User: What chemical problem does this site on the small subunit of nitrite reductase (NAD(P)H) pose for a nanobody?

Advisor: It mixes exposed hydrophobic side chains with polar groups and charges of both signs. A binder has to cover the oily patches while finding partners for the polar atoms it takes away from water.

User: The target sequence is: MSQQWKAICKVTDIPVLGSRVVHRANQPNVAIFRNSEDKVFALLDRCPHKGGPLSQGIVFGERVACPLHNWNIQLDSGSAVAPDEGCTQKFSVKLEDGQVYLDAAELNVIMLSEAAAA

The starting nanobody is: QVQLQESGGGLVQAGGSLRLSCVASGRTSGLTNMVWFRQAPGKERKFVAAIIRYNTDYAESVKGRFTISRDNAKNTVHLQMNSLKPEDTAVYYCHSYDSETLAHYWGKGTQVTVSS

Backbone model:
Amino acid sequence: MSQQWKAICKVTDIPVLGSRVVHRANQPNVAIFRNSEDKVFALLDRCPHKGGPLSQGIVFGERVACPLHNWNIQLDSGSAVAPDEGCTQKFSVKLEDGQVYLDAAELNVIMLSEAAAA
Amino acid sequence: QVQLQESGGGLVQAGGSLRLSCVASGRTSGLTNMVWFRQAPGKERKFVAAIIRYNTDYAESVKGRFTISRDNAKNTVHLQMNSLKPEDTAVYYCHSYDSETLAHYWGKGTQVTVSS
Repeated sequence: MSQQWKAICKVTDIPVLGSRVVHRANQPNVAIFRNSEDKVFALLDRCPHKGGPLSQGIVFGERVACPLHNWNIQLDSGSAVAPDEGCTQKFSVKLEDGQVYLDAAELNVIMLSEAAAA
Repeated sequence: QVQLQESGGGLVQAGGSLRLSCVASGRTSGLTNMVWFRQAPGKERKFVAAIIRYNTDYAESVKGRFTISRDNAKNTVHLQMNSLKPEDTAVYYCHSYDSETLAHYWGKGTQVTVSS
């Protein structure tokens, strides 16, 4: 049984120290981050604190700071940095020849509780 | 409007030290983070060090050599750079993000040159 990888973009399409947003029909966005070492990470575009758009934060090292309240979120796990608590969904990333792939099965998850965040 | 101004760059021999400063002025009430980046000629900006809320973080290439600190009374962040190497040569920029306006602010940069 093979993993299904969906080609999303090139690494160079992602702003350095920033992100590119993947929009999904009736599902929360996915943010794809690029750090200064050209490592690429993918998280649900929703801070575990108050749902802030992580894609609008700045990447530093292997973390992103949520733009609303500056919670630091680990890019490789989606976990908040202590003493803050909580996590957001991490998406698997594959890089091949400068091309960014996400796991197609992970992208199809429907978040039934999304409406309660408003 | 926020203005960020770096200072403290210069020419130094390998193994030496420099202390950079970034001073924020203007409307600074929404600024709770300061991040140092650097950019060598022809390359992308790279993360160096951050102090955000109650956390500090460093790029792997500078851990143990660089220390970021904050002087809140002066709206100033410092980057103490020790054991400098030629590969540390770059223009160093400070950055801050205003969480109220969602605006990014960058300083104009200060040149650091490390000779072998």

Both are numbered sequentially, without an antibody numbering scheme. How are swaps in the nanobody judged?

Advisor: Each trial is compared with the working design, the best so far. All structures and outcomes come from computed models of the interface, not from measurements.

User: The first trial is Thr56→Ser in CDR2, where the threonine only grazes target Arg63. What happens?

Advisor: Predicted binding is unchanged. Serine grazes the same residue, so the missing methyl seems to matter little here. The starting design stays.

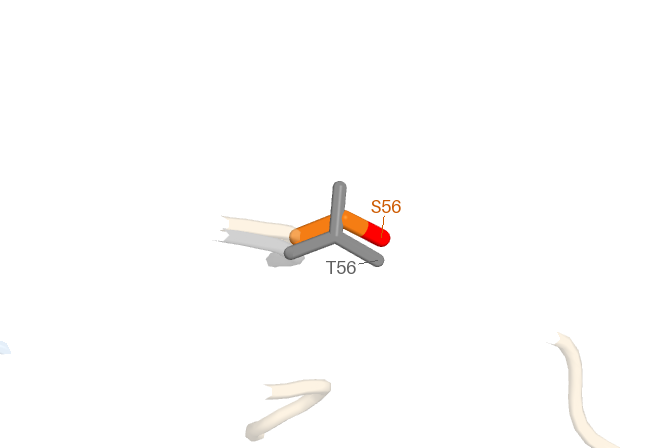
Thr56→Ser, with no target residue near enough to draw; close-ups show old side chains in gray, new ones in orange and target residues in blue. Dashes in these pictures mark polar contacts in a single prediction; a bond that most other predictions lack is treated as absent in the text.

User: What about Asn55→Ser + Tyr97→Arg? Asn55 in CDR2 brushes target Arg63, Asn72, Val81 and Ala82, while Tyr97 in CDR3 rests on target Pro67.

Advisor: The pair is predicted to be harmless but no better, and is not kept. Ser55 remains peripheral. Arg97 leaves the proline to lie against target Ile58 and hydrogen-bond to the backbone of target Gln56, while binder Leu102 takes over Pro67. The gains and losses may cancel.

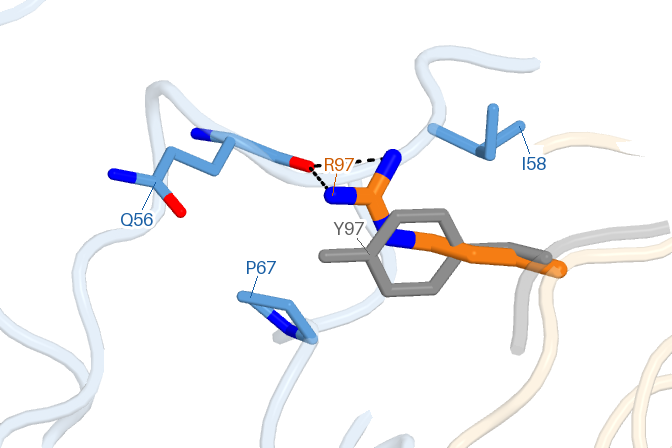
Tyr97→Arg with target Gln56, Ile58 and Pro67.

User: And Arg53→Asn? This CDR2 arginine forms a salt bridge with target Asp84, lies against target Asn70 and Trp71, and hydrogen-bonds to the backbone of target His69.

Advisor: Predicted affinity stays about level, so arginine remains. Asparagine loses Asp84 and Trp71, but still touches Asn70 and hydrogen-bonds to the backbones of both His69 and Asn70. The added bond plausibly makes up for the salt bridge.

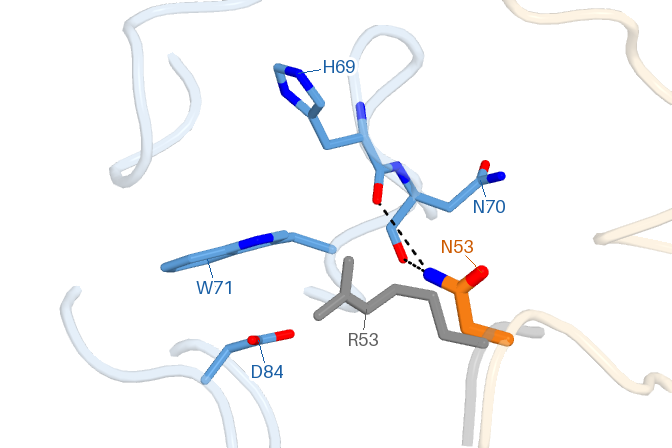
Arg53→Asn with target His69, Asn70, Trp71 and Asp84.

User: What does Ser99→Thr do in CDR3, where the serine just reaches target Pro67 and Leu68?

Advisor: The modelled interface improves greatly, and this becomes the working design. Threonine sits against Leu68, probably because its extra methyl offers the leucine a nonpolar surface. Elsewhere, binder Lys46 gains a salt bridge with target Glu37, and binder Asn55 a hydrogen bond to the backbone of target Ala82, so some of the benefit may come from a better overall fit.

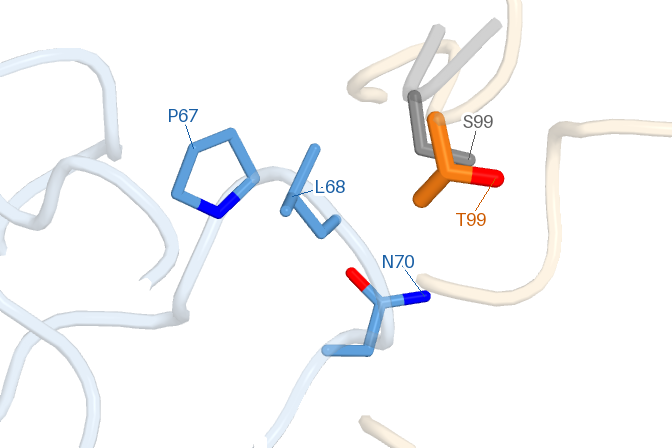
Ser99→Thr with target Pro67, Leu68 and Asn70.

User: How does Tyr54→Lys + Asp57→Thr fare? Both are in CDR2, with Tyr54 against target Pro83 and Asp57 in a salt bridge with target Arg63.

Advisor: Predicted binding is reduced, and neither swap is kept. Lys54 still meets Pro83. Thr57 touches target Phe60 and Arg63, but offers the arginine a hydrogen bond in place of a charge pair. Binder Arg53 also loses target Trp71. This trial cannot divide the cost between the swaps.

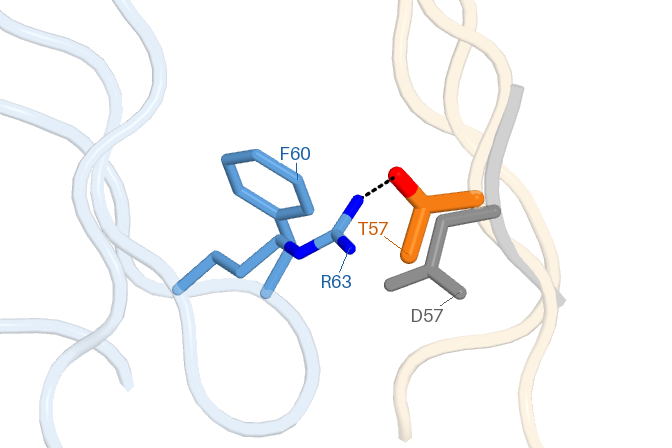
Asp57→Thr with target Phe60 and Arg63.

User: What about Asn55→Arg, given that the asparagine now hydrogen-bonds to the backbone of target Ala82?

Advisor: It is expected to reduce affinity and is dropped. Arginine keeps that bond and adds a salt bridge with target Asp84, but three other contacts disappear: binder Arg53 with target Trp71, binder Tyr54 with target Pro83, and framework Trp106 with target Ile58. Accommodating the long side chain may shift its neighbors.

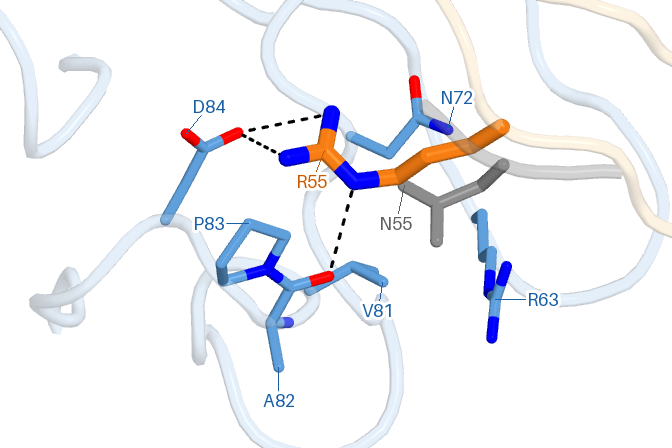
Asn55→Arg with target Arg63, Asn72, Val81, Ala82, Pro83 and Asp84.

User: And Tyr54→Trp, enlarging the ring that rests on target Pro83?

Advisor: The modelled interface deteriorates, so tyrosine stays. Tryptophan still covers the proline, but binder Arg53 loses target Trp71 and binder Asn55 loses its bond to target Ala82. The larger ring seems to unsettle the loop on both sides.

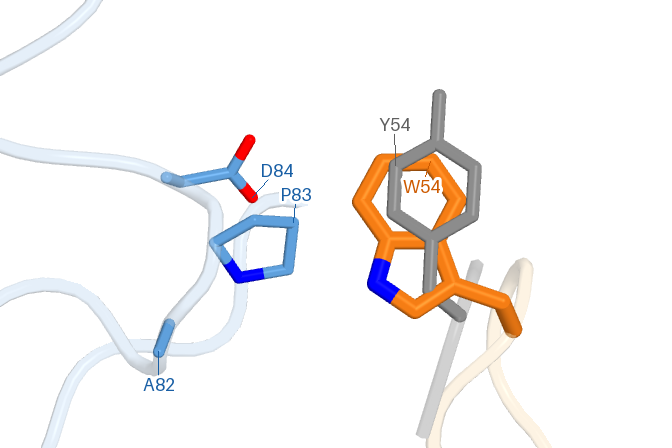
Tyr54→Trp with target Ala82, Pro83 and Asp84.

User: What happens with Asp57→Lys, where the aspartate lies against target Arg63 and pairs with its charge?

Advisor: This is predicted to weaken binding severely, and is discarded. The variant has no reliable placement on the target, so its contacts cannot be read. The likely cause is that a positive charge now faces Arg63, turning attraction into repulsion.

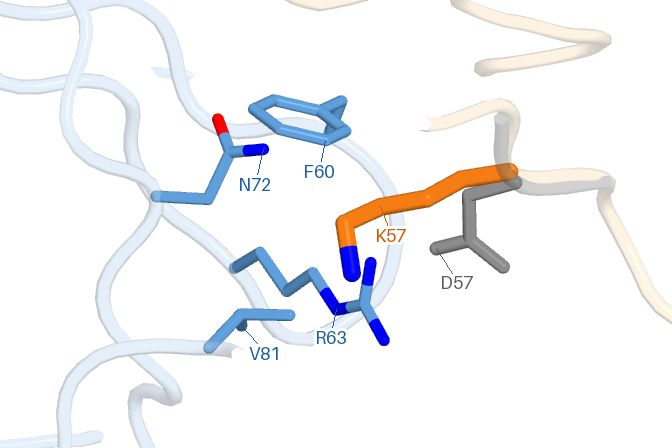
Asp57→Lys, overlaid on the earlier design's pose, with target Phe60, Arg63, Asn72 and Val81.

User: How about Arg53→Met? In the working design, the arginine touches target Asn70 and Trp71 and pairs with target Asp84.

Advisor: The swap is predicted to be harmful, so arginine stays. Methionine retains only Asn70, and binder Asn55 loses its bond to target Ala82. Asparagine also gave up the salt bridge but made hydrogen bonds instead, which suggests this position needs polar interactions more than charge itself.

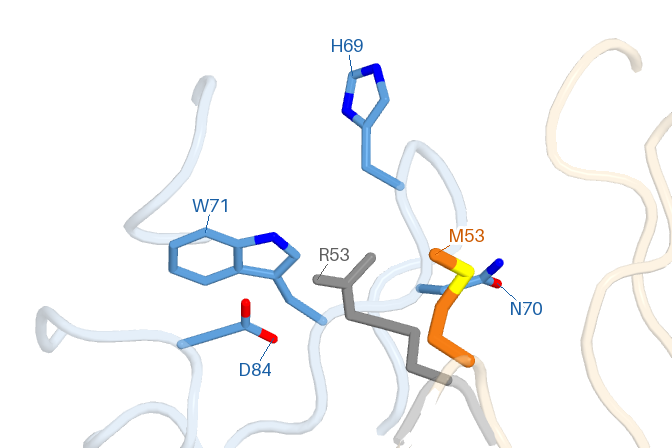
Arg53→Met with target His69, Asn70, Trp71 and Asp84.

User: And Asn55→Phe, replacing the residue that hydrogen-bonds to target Ala82?

Advisor: Predicted affinity falls, and the working design stands. The ring lies across target Val81, Ala82 and Pro83, and binder Tyr54 gains a hydrogen bond to target Asp84. However, the Ala82 bond is gone, binder Ile52 loses its packing against target Asn72, and binder Arg53 loses target Trp71. As with arginine at 55, bulk appears to cost the neighbors their fit.

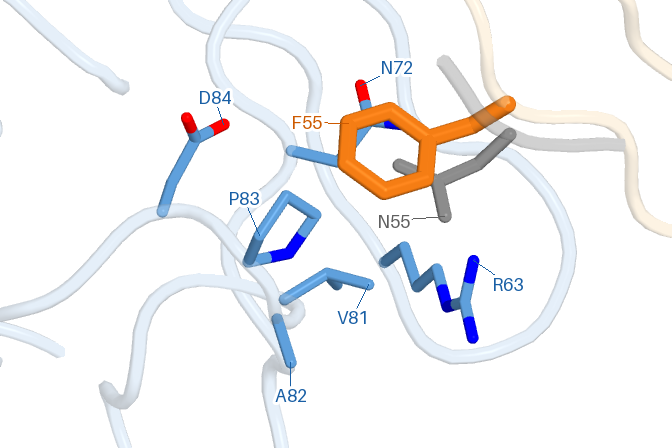
Asn55→Phe with target Arg63, Asn72, Val81, Ala82, Pro83 and Asp84.

User: What does Ile52→Leu do? This CDR2 isoleucine nestles against target Phe60, Asn70 and Asn72, with a backbone hydrogen bond to Asn72.

Advisor: It is predicted to weaken binding and is not kept. Leucine holds Phe60 and Asn72 but loses Asn70 and the backbone bond. Binder Asn33 switches its hydrogen bond from Asn70 to Asn72, and binder Arg53 loses target Asn70 and Trp71. New contacts from binder Val35 to Phe60 and binder Thr99 to Asn70 do not compensate. The two side chains are the same size, so the position of the branch probably matters.

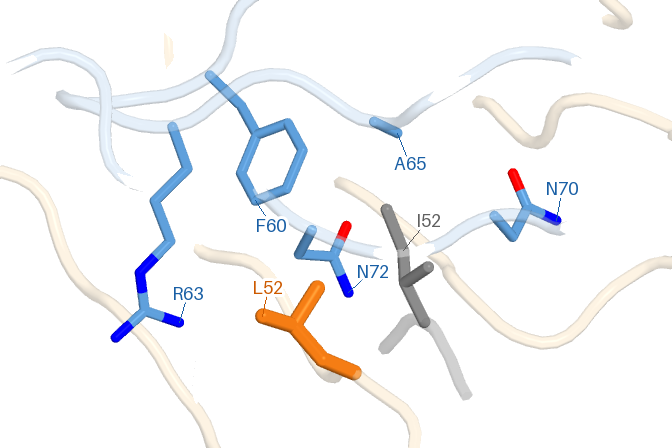
Ile52→Leu with target Phe60, Arg63, Ala65, Asn70 and Asn72.

User: What about Tyr54→Lys alone, at the contact with target Pro83?

Advisor: Predicted binding is reduced, so tyrosine remains. Lysine scarcely reaches the proline, and binder Arg53 again loses target Trp71. Since tryptophan also fell short, a flat ring of tyrosine's size seems to fit best. This swap could also account for the decline seen with Tyr54→Lys + Asp57→Thr, leaving threonine's own effect unclear.

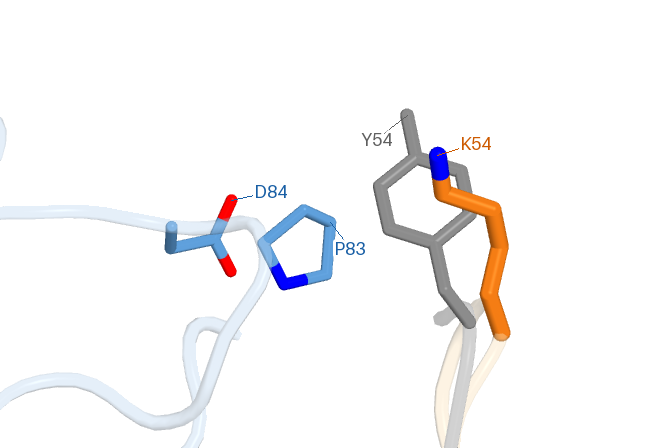
Tyr54→Lys with target Pro83 and Asp84.

User: And Ile52→Leu + Thr56→Ser? The isoleucine contacts target Phe60, Asn70 and Asn72, and the threonine skims target Arg63.

Advisor: The modelled interface deteriorates sharply, and the pair is dropped. Leu52 and binder Arg53 both lose Asn70, and binder Asn33 again switches to Asn72. Ser56 makes no lasting contact, and binder Lys46 loses its salt bridge with target Glu37. Serine was predicted to be harmless in the starting design, and the contacts do not fully explain why this pair fares worse than leucine alone.

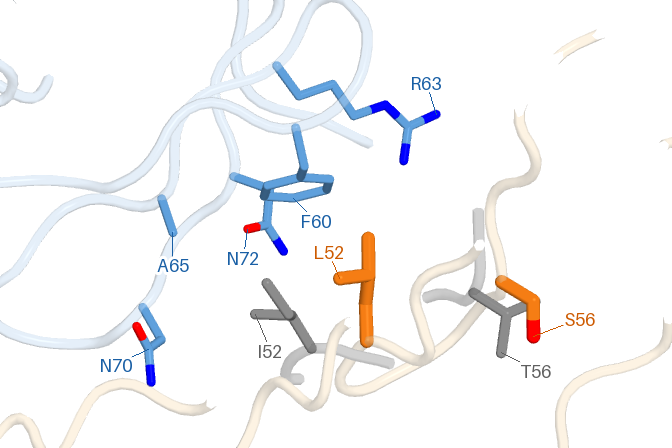
Ile52→Leu + Thr56→Ser with target Phe60, Arg63, Ala65, Asn70 and Asn72.

User: How does Leu102→Arg fare in CDR3, where the leucine lightly touches target Gln56, Pro67 and Leu68?

Advisor: It is expected to enhance affinity and joins Thr99 in the working design. Arginine only brushes target Pro53, Gln56 and Leu68, and the salt bridge from binder Lys46 to target Glu37 is lost, so the contacts do not explain the gain. A polar side chain may simply suit this edge position.

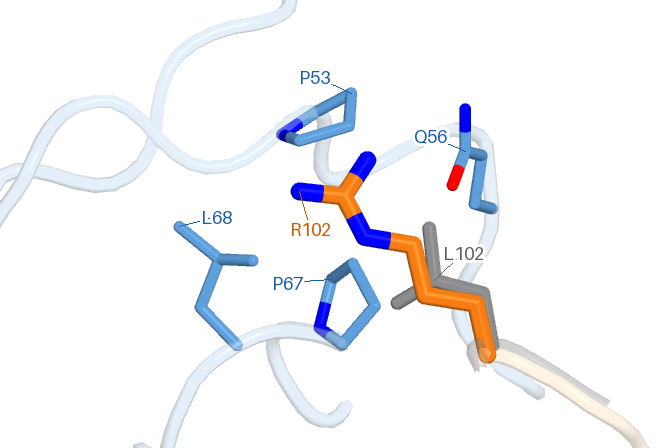
Leu102→Arg with target Pro53, Gln56, Pro67 and Leu68.

User: What about Asn55→Arg + Tyr97→Lys? Asn55 now hydrogen-bonds to target Asn72 and the backbone of target Ala82, while Tyr97 rests on target Pro67.

Advisor: Predicted binding drops steeply, and both swaps are discarded. No dependable model of the complex emerges. Arg55 was already unfavorable alone, and removing the ring from Pro67 may compound that, but lysine's share is unknown.

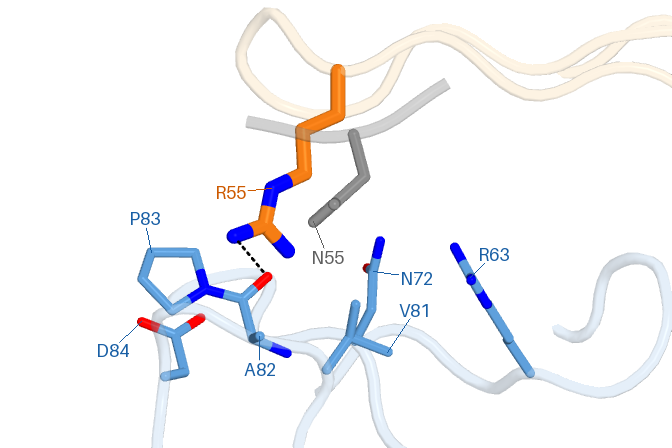
Asn55→Arg with target Arg63, Asn72, Val81, Ala82, Pro83 and Asp84.

User: And Thr32→Asn + Tyr97→Phe? Thr32 in CDR1 hydrogen-bonds to target Asn70, and Tyr97 lies on target Pro67.

Advisor: Together they are predicted to strengthen binding, and both are carried forward. Phe97 keeps the proline contact, so the tyrosine hydroxyl seems dispensable, while Asn32 only grazes Asn70. Binder Lys46 regains target Glu37, and binder Arg53 hydrogen-bonds to the backbone of target His69, though binder Asn55 loses its bond to target Asn72. Neither swap appears alone, so neither can take the credit.

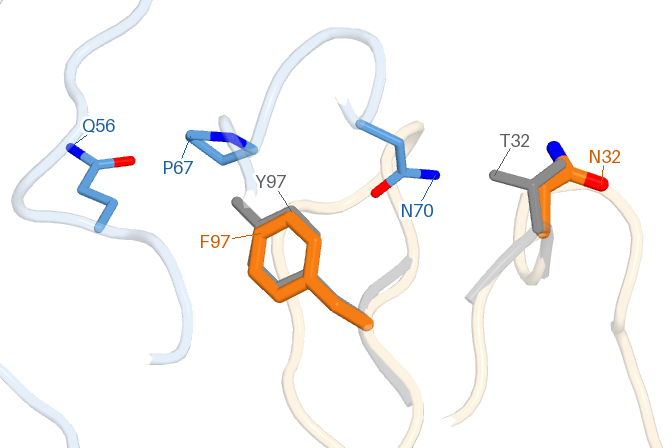
Thr32→Asn + Tyr97→Phe with target Gln56, Pro67 and Asn70.

User: Which design comes out best overall?

Advisor: The one carrying Thr32→Asn + Tyr97→Phe + Ser99→Thr + Leu102→Arg. Its predicted binding is greatly improved over the start, and its interface is modelled with confidence.

Its sequence is: QVQLQESGGGLVQAGGSLRLSCVASGRTSGLNNMVWFRQAPGKERKFVAAIIRYNTDYAESVKGRFTISRDNAKNTVHLQMNSLKPEDTAVYYCHSFDTETRAHYWGKGTQVTVSS

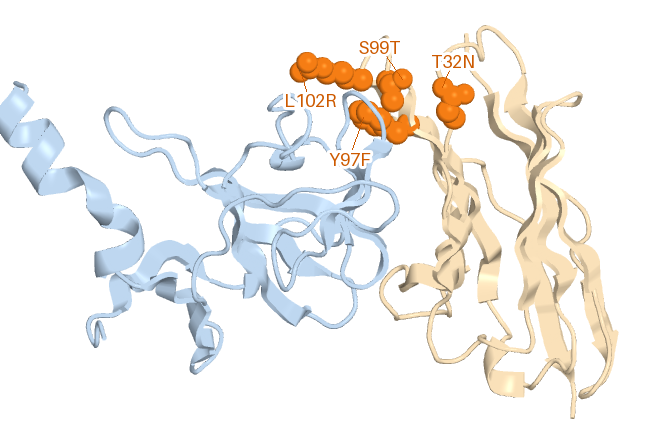
The whole final complex, with the target pale blue, the binder pale orange and side chains that differ from the start as orange spheres.

User: So what does this target want from a binder?

Advisor: The predictions favor nonpolar cover for its hydrophobic patches. Binder Phe37 covers target Leu17 and Ile58, binder His95 and His104 also meet Ile58, and binder Phe47, Ala50 and Ile52 gather around target Phe60. Of these, only Ile52 was varied, and it is preferred to leucine. In CDR3, the models favor threonine at 99 against target Leu68, with phenylalanine at 97 on target Pro67. They also favor arginine at 102, which in the final model hydrogen-bonds to target Gln56.

Among the polar contacts, binder Asn33 bonds to target Asn70 and binder Lys46 pairs with target Glu37. In CDR2, the predictions favor a hydrogen-bond donor at 53, tyrosine at 54 against target Pro83, a small polar residue at 55 near target Ala82, and aspartate at 57 opposite target Arg63.

They argue against a positive charge at 57, methionine at 53, lysine or tryptophan at 54, and bulky residues at 55. In that loop especially, a new contact is predicted to be a poor trade when it costs the neighboring residues theirs.